Engineer: What surface of the target does the binder cover?

Analyst: A helix and a neighbouring loop on a DUF1508 domain-containing protein from Mycobacteriaceae. All structures and outcomes here are computed, so every binding effect is a prediction rather than a measurement.

Engineer: The target sequence is: MRLKGAKHVDYAMKCNKWYKLRPGDYTFTTWVGDDQLTYRVVRQQDGWLLSRKVAGAGLLILGAPAKTLSEAQAVAEADAEVGL

The starting nanobody, numbered sequentially rather than by an antibody scheme, is: QVQLVESGGGSAQPGGSLRLSCAVSGSNFTIVFLGWFRQAPGKQRELVARIAASGGTTNYADSVKGRFTISRDNGWNTVYLQSNSLKPEDSAVYYCNVIVYDSSGGKAAAYWGQGTQVTVSS

Folding the sequences together gives this model.
């Protein structure tokens, strides 16, 4: 697969929980028990949309877009601590 | 800081109903999510129902859809779980949970109540 114009920002995984796939598109993967959770924060016209995917399950939208990237990311991290 | 106090638990017959309440108090936060989780002996804690403060989107566990309803008052001081058509498998300790965001500190945090027991006779 080819993603023209995509910016790959591959930091050492130990230093940054959030991985920037491209401008306005961030992901964070963690584990809650035996379940792998992947969070995605995507810029939209009305804010930053936070979604969560559990491996083998469908995508879940976690409410209306947040006003800032920092808020969406902080909420995702808190949601991961809460668990499924 | 945020404080959560659950009430409304107790015993019910199969097919019965209970209304759980959670009083939310504290200062210096904006509520993001309010919800209910439950844990039966020997099982992992699981989401029962959650409501997003922004937009009002609700999420329910498949096992309770159509039977349980999450709601809140206009001020977000209390969240409710109306639990209808109760089954023995609904027996668990029910926990109120909130995720808040403090924009001045740029932090989010989760808080939990102490739990309230729901027991549905077999």
């Amino acid at each position: 697969m080819r993603l023209k114009g995509a910016k790959h920002v591959d930091y050492a995984m130990k230093c940054n929980k959030w991985y920037k796939l491209r401008p306005g598109d961030y992901t964070f993967t963690t584990w809650v028990g035996d379940d792998q959770l992947t969070y995605r924060v995507v810029r939209q016209q009305d804010g930053w949309l936070l979604s969560r995917k559990v491996a083998g399950a469908g995508l879940l939208i976690l409410g209306a877009p947040a006003k800032t990237l920092s808020e969406a990311q902080a909420v995702a991290e808190a949601d991961a601590e809460v668990g499924l | 800081q945020v404080q959560l106090v659950e009430s409304g638990g107790g015993s019910a017959q199969p097919g019965g109903s209970l209304r759980l309440s959670c009083a939310v108090s504290g200062s210096n936060f904006t509520i993001v999510f309010l919800g209910w989780f439950r844990q039966a002996p020997g099982k992992q804690r699981e989401l029962v129902a959650r409501i997003a403060a922004s937009g009002g989107t609700t999420n329910y566990a498949d096992s309770v859809k159509g039977r349980f309803t999450i709601s809140r008052d206009n001020g977000w001081n209390t969240v409710y779980l109306q639990s209808n058509s109760l089954k023995p498998e609904d027996s668990a300790v029910y926990y109120c949970n909130v995720i808040v965001y403090d924009s001045s500190g740029g932090k989010a945090a989760a808080y939990w109540g102490q739990g309230t027991q729901v027991t549905v006779s077999s």

Where does it make contact?

Analyst: Binder Val32 and Phe33 in CDR1 touch target Val75, and Phe33 also reaches Leu62. In CDR2, Arg50 forms a salt bridge with target Asp79, despite lying near target Arg52. CDR3 lines the helix, while framework Phe37 and Trp112 meet target Val82. Each round mutates the parent sequence, meaning the best design so far.

Engineer: Weaker or stronger: the binder with leucine in place of Ala52 and aspartate in place of Ser54?

Analyst: Weaker, by prediction. In CDR2, Leu52 only grazes target Gly63, as alanine does. Asp54 keeps serine's faint contact with target Ala64 but loses Gly63. The added bulk and charge find no partner, though either could be responsible.

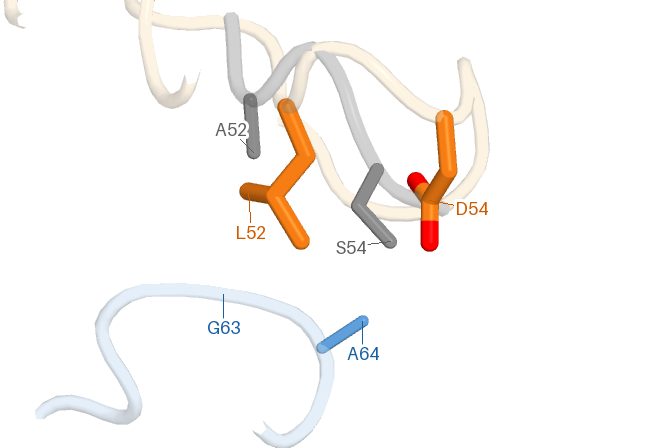
Leu52 and Asp54 near target Gly63 and Ala64, with old side chains gray, new ones orange and target residues blue. Each close-up shows one of several predicted models, with close polar atoms joined by dashes; the text follows the consensus of the predictions, so the two can differ.

Engineer: What happens to binding with methionine in place of Ile99 and arginine in place of Gly106?

Analyst: It probably deteriorates sharply, and the model finds no reliable pose. In CDR3, Ile99 rests against target Ala78, Asp79 and Val82, while Gly106 skims Ala74. Flexible methionine may fit the helix poorly, or arginine may crowd it.

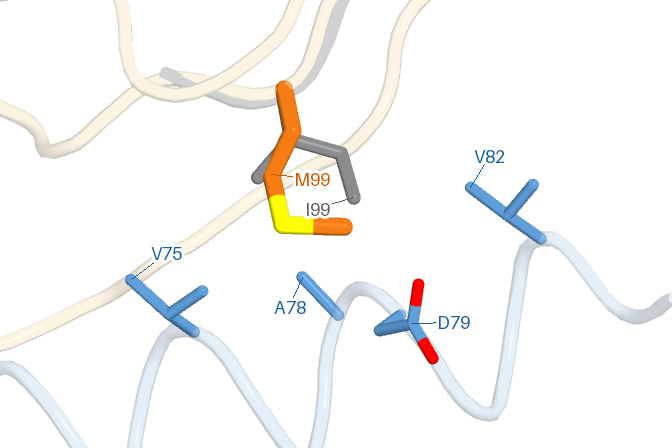
Met99, laid onto the parent's pose, with target Val75, Ala78, Asp79 and Val82.

Engineer: Any binding benefit from serine in place of both Gly106 and Ala109?

Analyst: No predicted benefit, no harm. These CDR3 positions still just brush target Ala74 and Ala78, respectively, and Ser106 adds a faint contact with Ser70. Small polar groups seem tolerated at this edge. The parent stays.

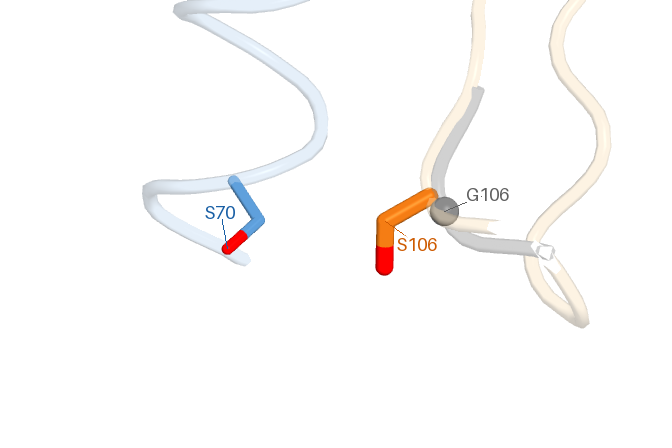
Ser106 beside target Ser70.

Engineer: Do threonine in place of Val32 and leucine in place of Gly55 make this a weaker binder?

Analyst: Yes, a weaker one in the model. Thr32 keeps valine's contact with target Val75, and CDR2's Leu55 lies against target Gly63 and Ala64, where glycine only skims Ala64. A hydroxyl beside hydrophobic Val75 may cost more than that gains, but the mutations aren't separated.

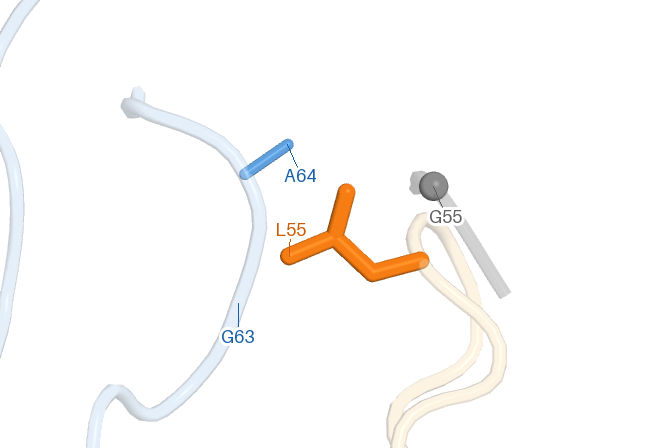
Leu55 with target Gly63 and Ala64.

Engineer: How do proline in place of Val32 and serine in place of Ala110 alter recognition of the target?

Analyst: Predicted recognition worsens. Pro32 still meets target Val75, and CDR3's Ser110 remains marginal at Val82. However, a backbone hydrogen bond between framework Leu47 and target Leu84 disappears. Proline might distort CDR1 and shift the binder.

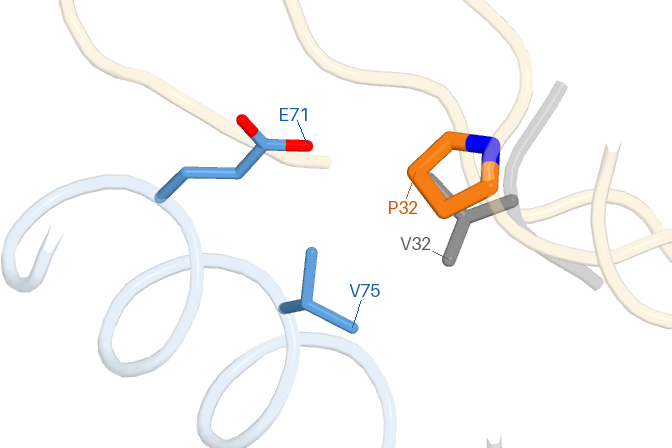
Pro32 with target Glu71 and Val75.

Engineer: With arginine in place of Ser54 and phenylalanine in place of Tyr101, is binding tightened or loosened?

Analyst: Seemingly neither, in the prediction, so the parent stays. Unlike serine, Arg54 presses against target Ala64, hydrogen-bonds to the Pro65 backbone and forms a salt bridge with Glu71. CDR3's Phe101 retains tyrosine's contacts with target Glu71 and Ala74. Stripping water from the charges may cancel what the new bonds offer.

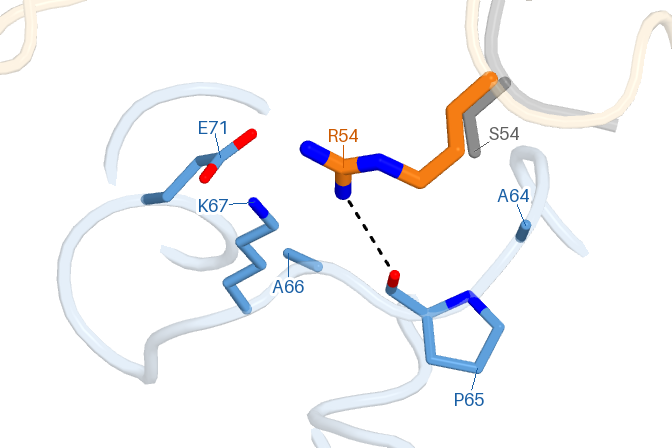
Arg54 with target Ala64, Pro65 and Glu71.

Engineer: Weaker or stronger: isoleucine in place of Ala52, with proline in place of Ala110?

Analyst: Stronger, by prediction, and this becomes the parent sequence. Ile52 reaches target Leu62, and Pro110 settles against target Glu81 and Val82, where both alanines made only glancing contacts. Binder Phe33 also gains target Asp79, and Ser54 now sits against Ala64 and hydrogen-bonds to its backbone. Isoleucine plausibly adds hydrophobic burial while proline stiffens CDR3, though their shares are unknown.

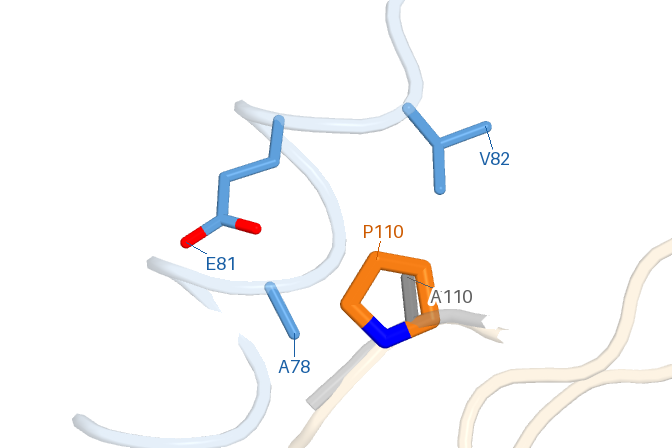
Pro110 with target Ala78, Glu81 and Val82.

Engineer: What happens to binding with isoleucine in place of Val32 and glycine in place of Ser54?

Analyst: It probably deteriorates. Ile32 keeps target Val75, and Ile52 picks up target Leu60, but Gly54 loses the hydrogen bond to Ala64 and hardly meets the loop. That loss is a plausible cause, although the larger residue 32 may contribute.

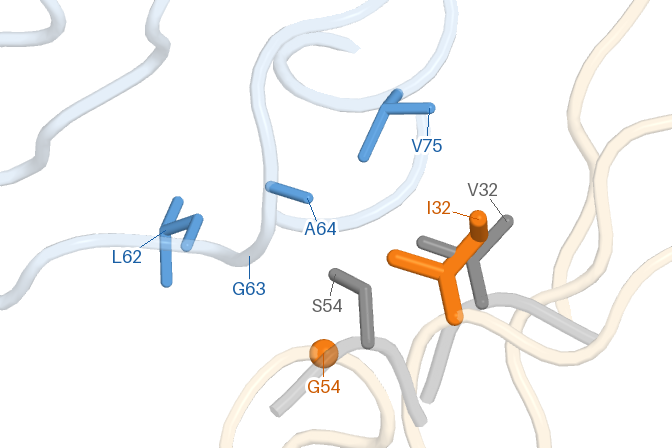
Gly54 and Ile32 with target Leu62, Gly63, Ala64 and Val75.

Engineer: Any binding benefit from tyrosine in place of Arg50?

Analyst: None. It's a severe predicted liability, leaving no dependable pose. Tyrosine removes the like-charge pairing with target Arg52, but cannot form the salt bridge to Asp79. Since this mutation stands alone, the bridge appears to be worth more than any repulsion costs.

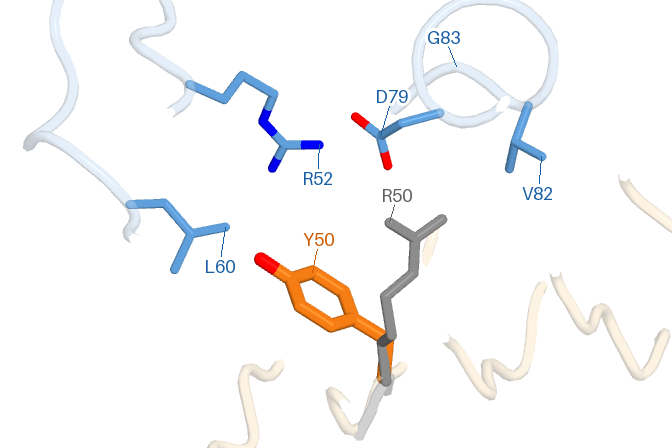
Tyr50, laid onto the parent's pose, with target Arg52, Leu60 and Asp79.

Engineer: Would methionine in place of Phe33 and arginine in place of Ala109 make it a weaker binder?

Analyst: Yes, weaker is expected. Met33 retains target Leu62 and Asp79 but loses Val75. Arg109 only brushes target Ala78, like alanine. Methionine's flexibility or arginine's unpaired charge could be at fault.

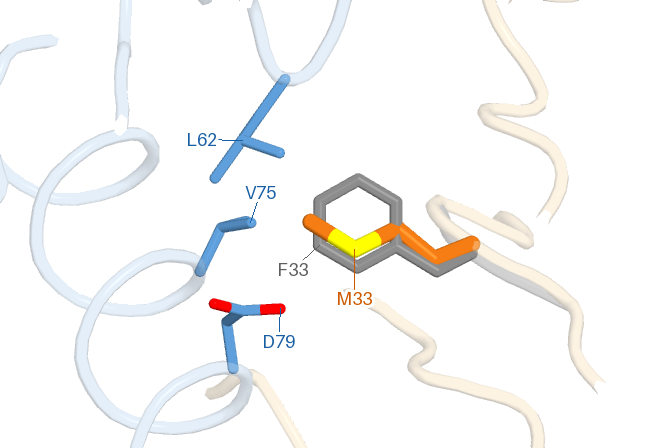
Met33 with target Leu62, Val75 and Asp79.

Engineer: How does threonine in place of Gly55 alter recognition?

Analyst: Predicted recognition improves, and the mutation joins the parent sequence. Glycine has no consistent contact in this parent, whereas Thr55 nestles against target Gly63 and Ala64. Binder Ser54 stops leaning on Ala64 but keeps its hydrogen bond. A short branched side chain seems to suit this stretch of small residues. Leucine reaches the same pair, but its weaker result comes with a second mutation and a different parent.

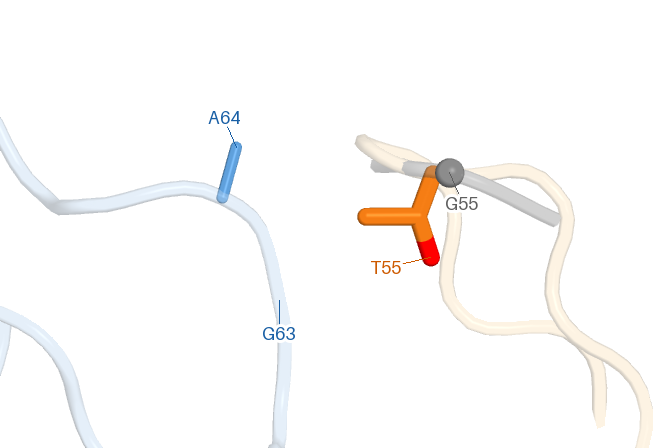
Thr55 with target Gly63 and Ala64.

Engineer: With glutamine in place of Ser54, is binding tightened or loosened?

Analyst: Loosened, by the look of the model. Gln54 touches target Ala64 but loses the hydrogen bond to its backbone, and regaining the bond between binder Leu47 and target Leu84 doesn't compensate. In this parent, serine's short reach seems to place its hydroxyl well.

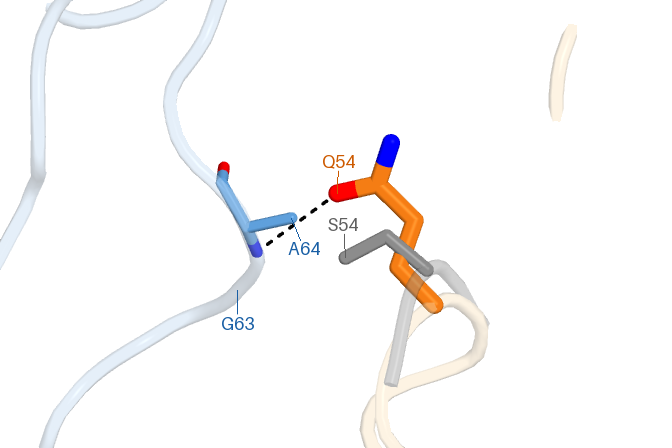
Gln54 with target Gly63 and Ala64.

Engineer: Weaker or stronger: isoleucine in place of Phe33, with alanine in place of Ser104?

Analyst: Stronger, by prediction, so both are carried forward. Ile33 keeps target Leu62 while giving up Val75 and Asp79, and Pro110 gains target Ala78. CDR3 position 104 has no steady contact either way. A compact side chain at 33 may let the binder sit closer, but alanine could help indirectly.

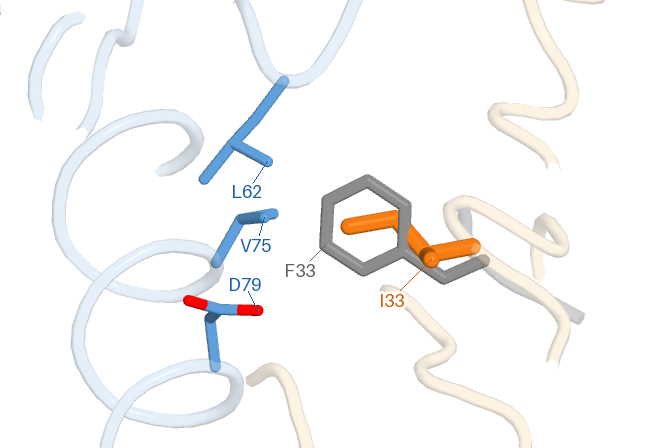
Ile33 with target Leu62, Val75 and Asp79.

Engineer: What happens to binding with threonine in place of Val32 and tyrosine in place of Ile33?

Analyst: It probably deteriorates a great deal. Thr32 still meets target Val75. Tyr33 keeps Leu62 and adds a hydrogen bond to Asp79, but binder Arg50 loses its salt bridge to that same aspartate. Tyrosine may be displacing a more valuable partner, with threonine possibly adding to the cost.

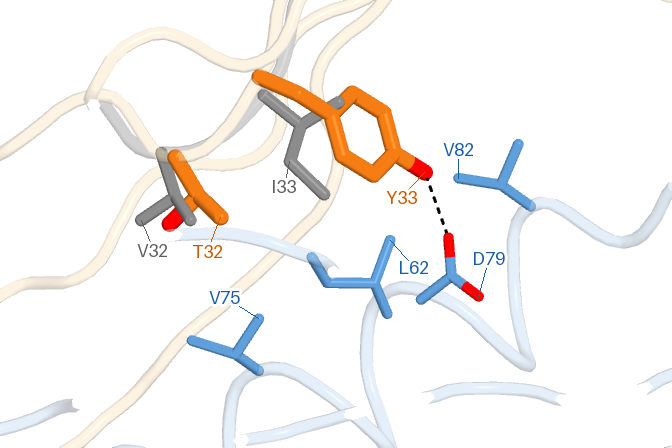
Tyr33 and Thr32 with target Leu62, Val75 and Asp79.

Engineer: Any binding benefit from lysine in place of Tyr101 and glutamate in place of Pro110?

Analyst: None. The predicted loss is large, and no credible pose emerges. In the parent, Tyr101 lies against target Glu71, and Pro110 covers Ala78, Glu81 and Val82. Glutamate would bring negative charge near Glu81 and remove proline's rigidity, while lysine gives up an aromatic surface. Either could matter.

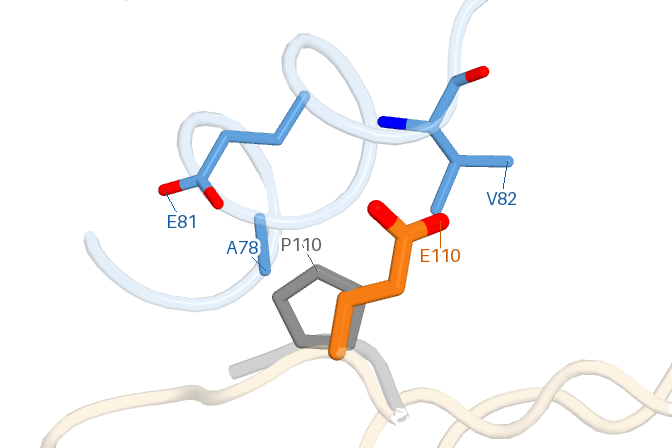
Glu110, laid onto the parent's pose, with target Ala78, Glu81 and Val82.

Engineer: Do leucine in place of Val32 and asparagine in place of Ile52 weaken the binder?

Analyst: Yes, greatly, in the prediction. Leu32 keeps target Val75, and Leu47 regains its backbone bond to target Leu84, but Asn52 only skims Leu62 and Gly63. A polar amide is probably a poor substitute for isoleucine against Leu62, though Leu32 may share the blame.

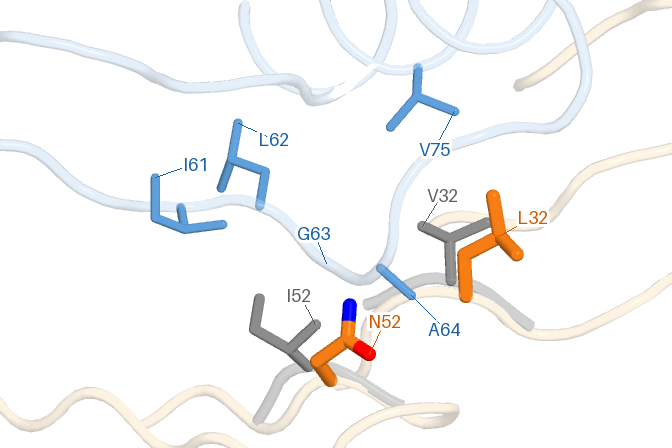
Asn52 and Leu32 with target Leu62, Gly63 and Val75.

Engineer: How does glycine in place of Asn97 alter recognition?

Analyst: Predicted recognition worsens markedly. Asn97, at the base of CDR3, rests against target Val82, whereas glycine just grazes Leu84. Binder Phe37 loses Val82, Arg50 its salt bridge and Thr55 its contact with Ala64. Ile33 and Leu47 now meet target Leu84, and Arg50 meets Leu60. Removing one side chain apparently lets the whole interface slip.

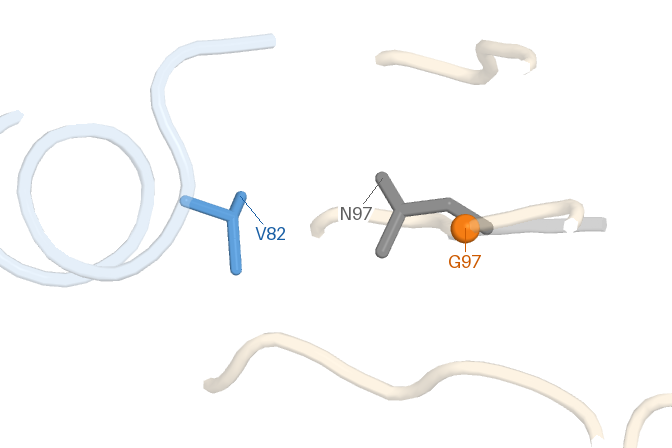
Gly97 with target Val82.

Engineer: Which design comes out best?

Analyst: The one carrying Ile33, Ile52, Thr55, Ala104 and Pro110. It is predicted to bind far better than the start, with a confidently modelled interface. Its sequence is: QVQLVESGGGSAQPGGSLRLSCAVSGSNFTIVILGWFRQAPGKQRELVARIIASTGTTNYADSVKGRFTISRDNGWNTVYLQSNSLKPEDSAVYYCNVIVYDSAGGKAAPYWGQGTQVTVSS

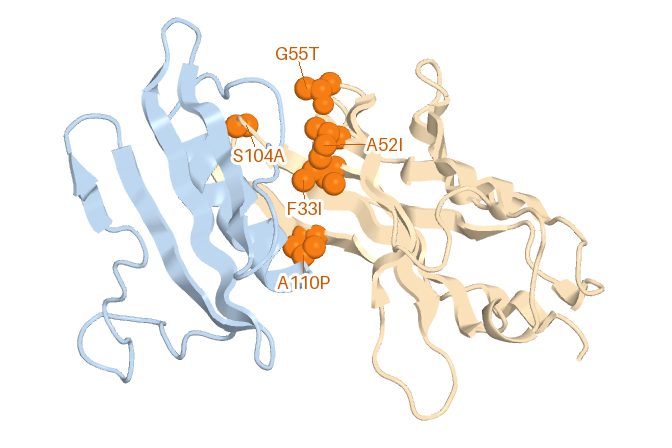
The final complex, with the target pale blue, the binder pale orange and the side chains that differ from the start as orange spheres.

Engineer: So what does this target want from a binder?

Analyst: The predictions favor close, largely nonpolar coverage of the helix, with binder Phe37, Asn97, Ile99, Pro110 and Trp112 around target Val82, Val32 against Val75 and Tyr101 against Glu71. They favor arginine at binder position 50, paired with target Asp79. Along the target loop, they favor branched hydrophobic side chains at binder positions 33 and 52 for Leu62, serine at 54 for the Ala64 backbone, and threonine at 55.

They disfavor removing Arg50 or the Asn97 side chain, and lengthening Ser54 to glutamine. From paired mutations, and so less certainly, they discourage replacing Val32 or Ile99, competing for Asp79 from position 33, making 52 polar, or putting an acid at 110. Extra contacts alone are no reliable guide, and the favored designs keep the salt bridge while fitting compact side chains around it.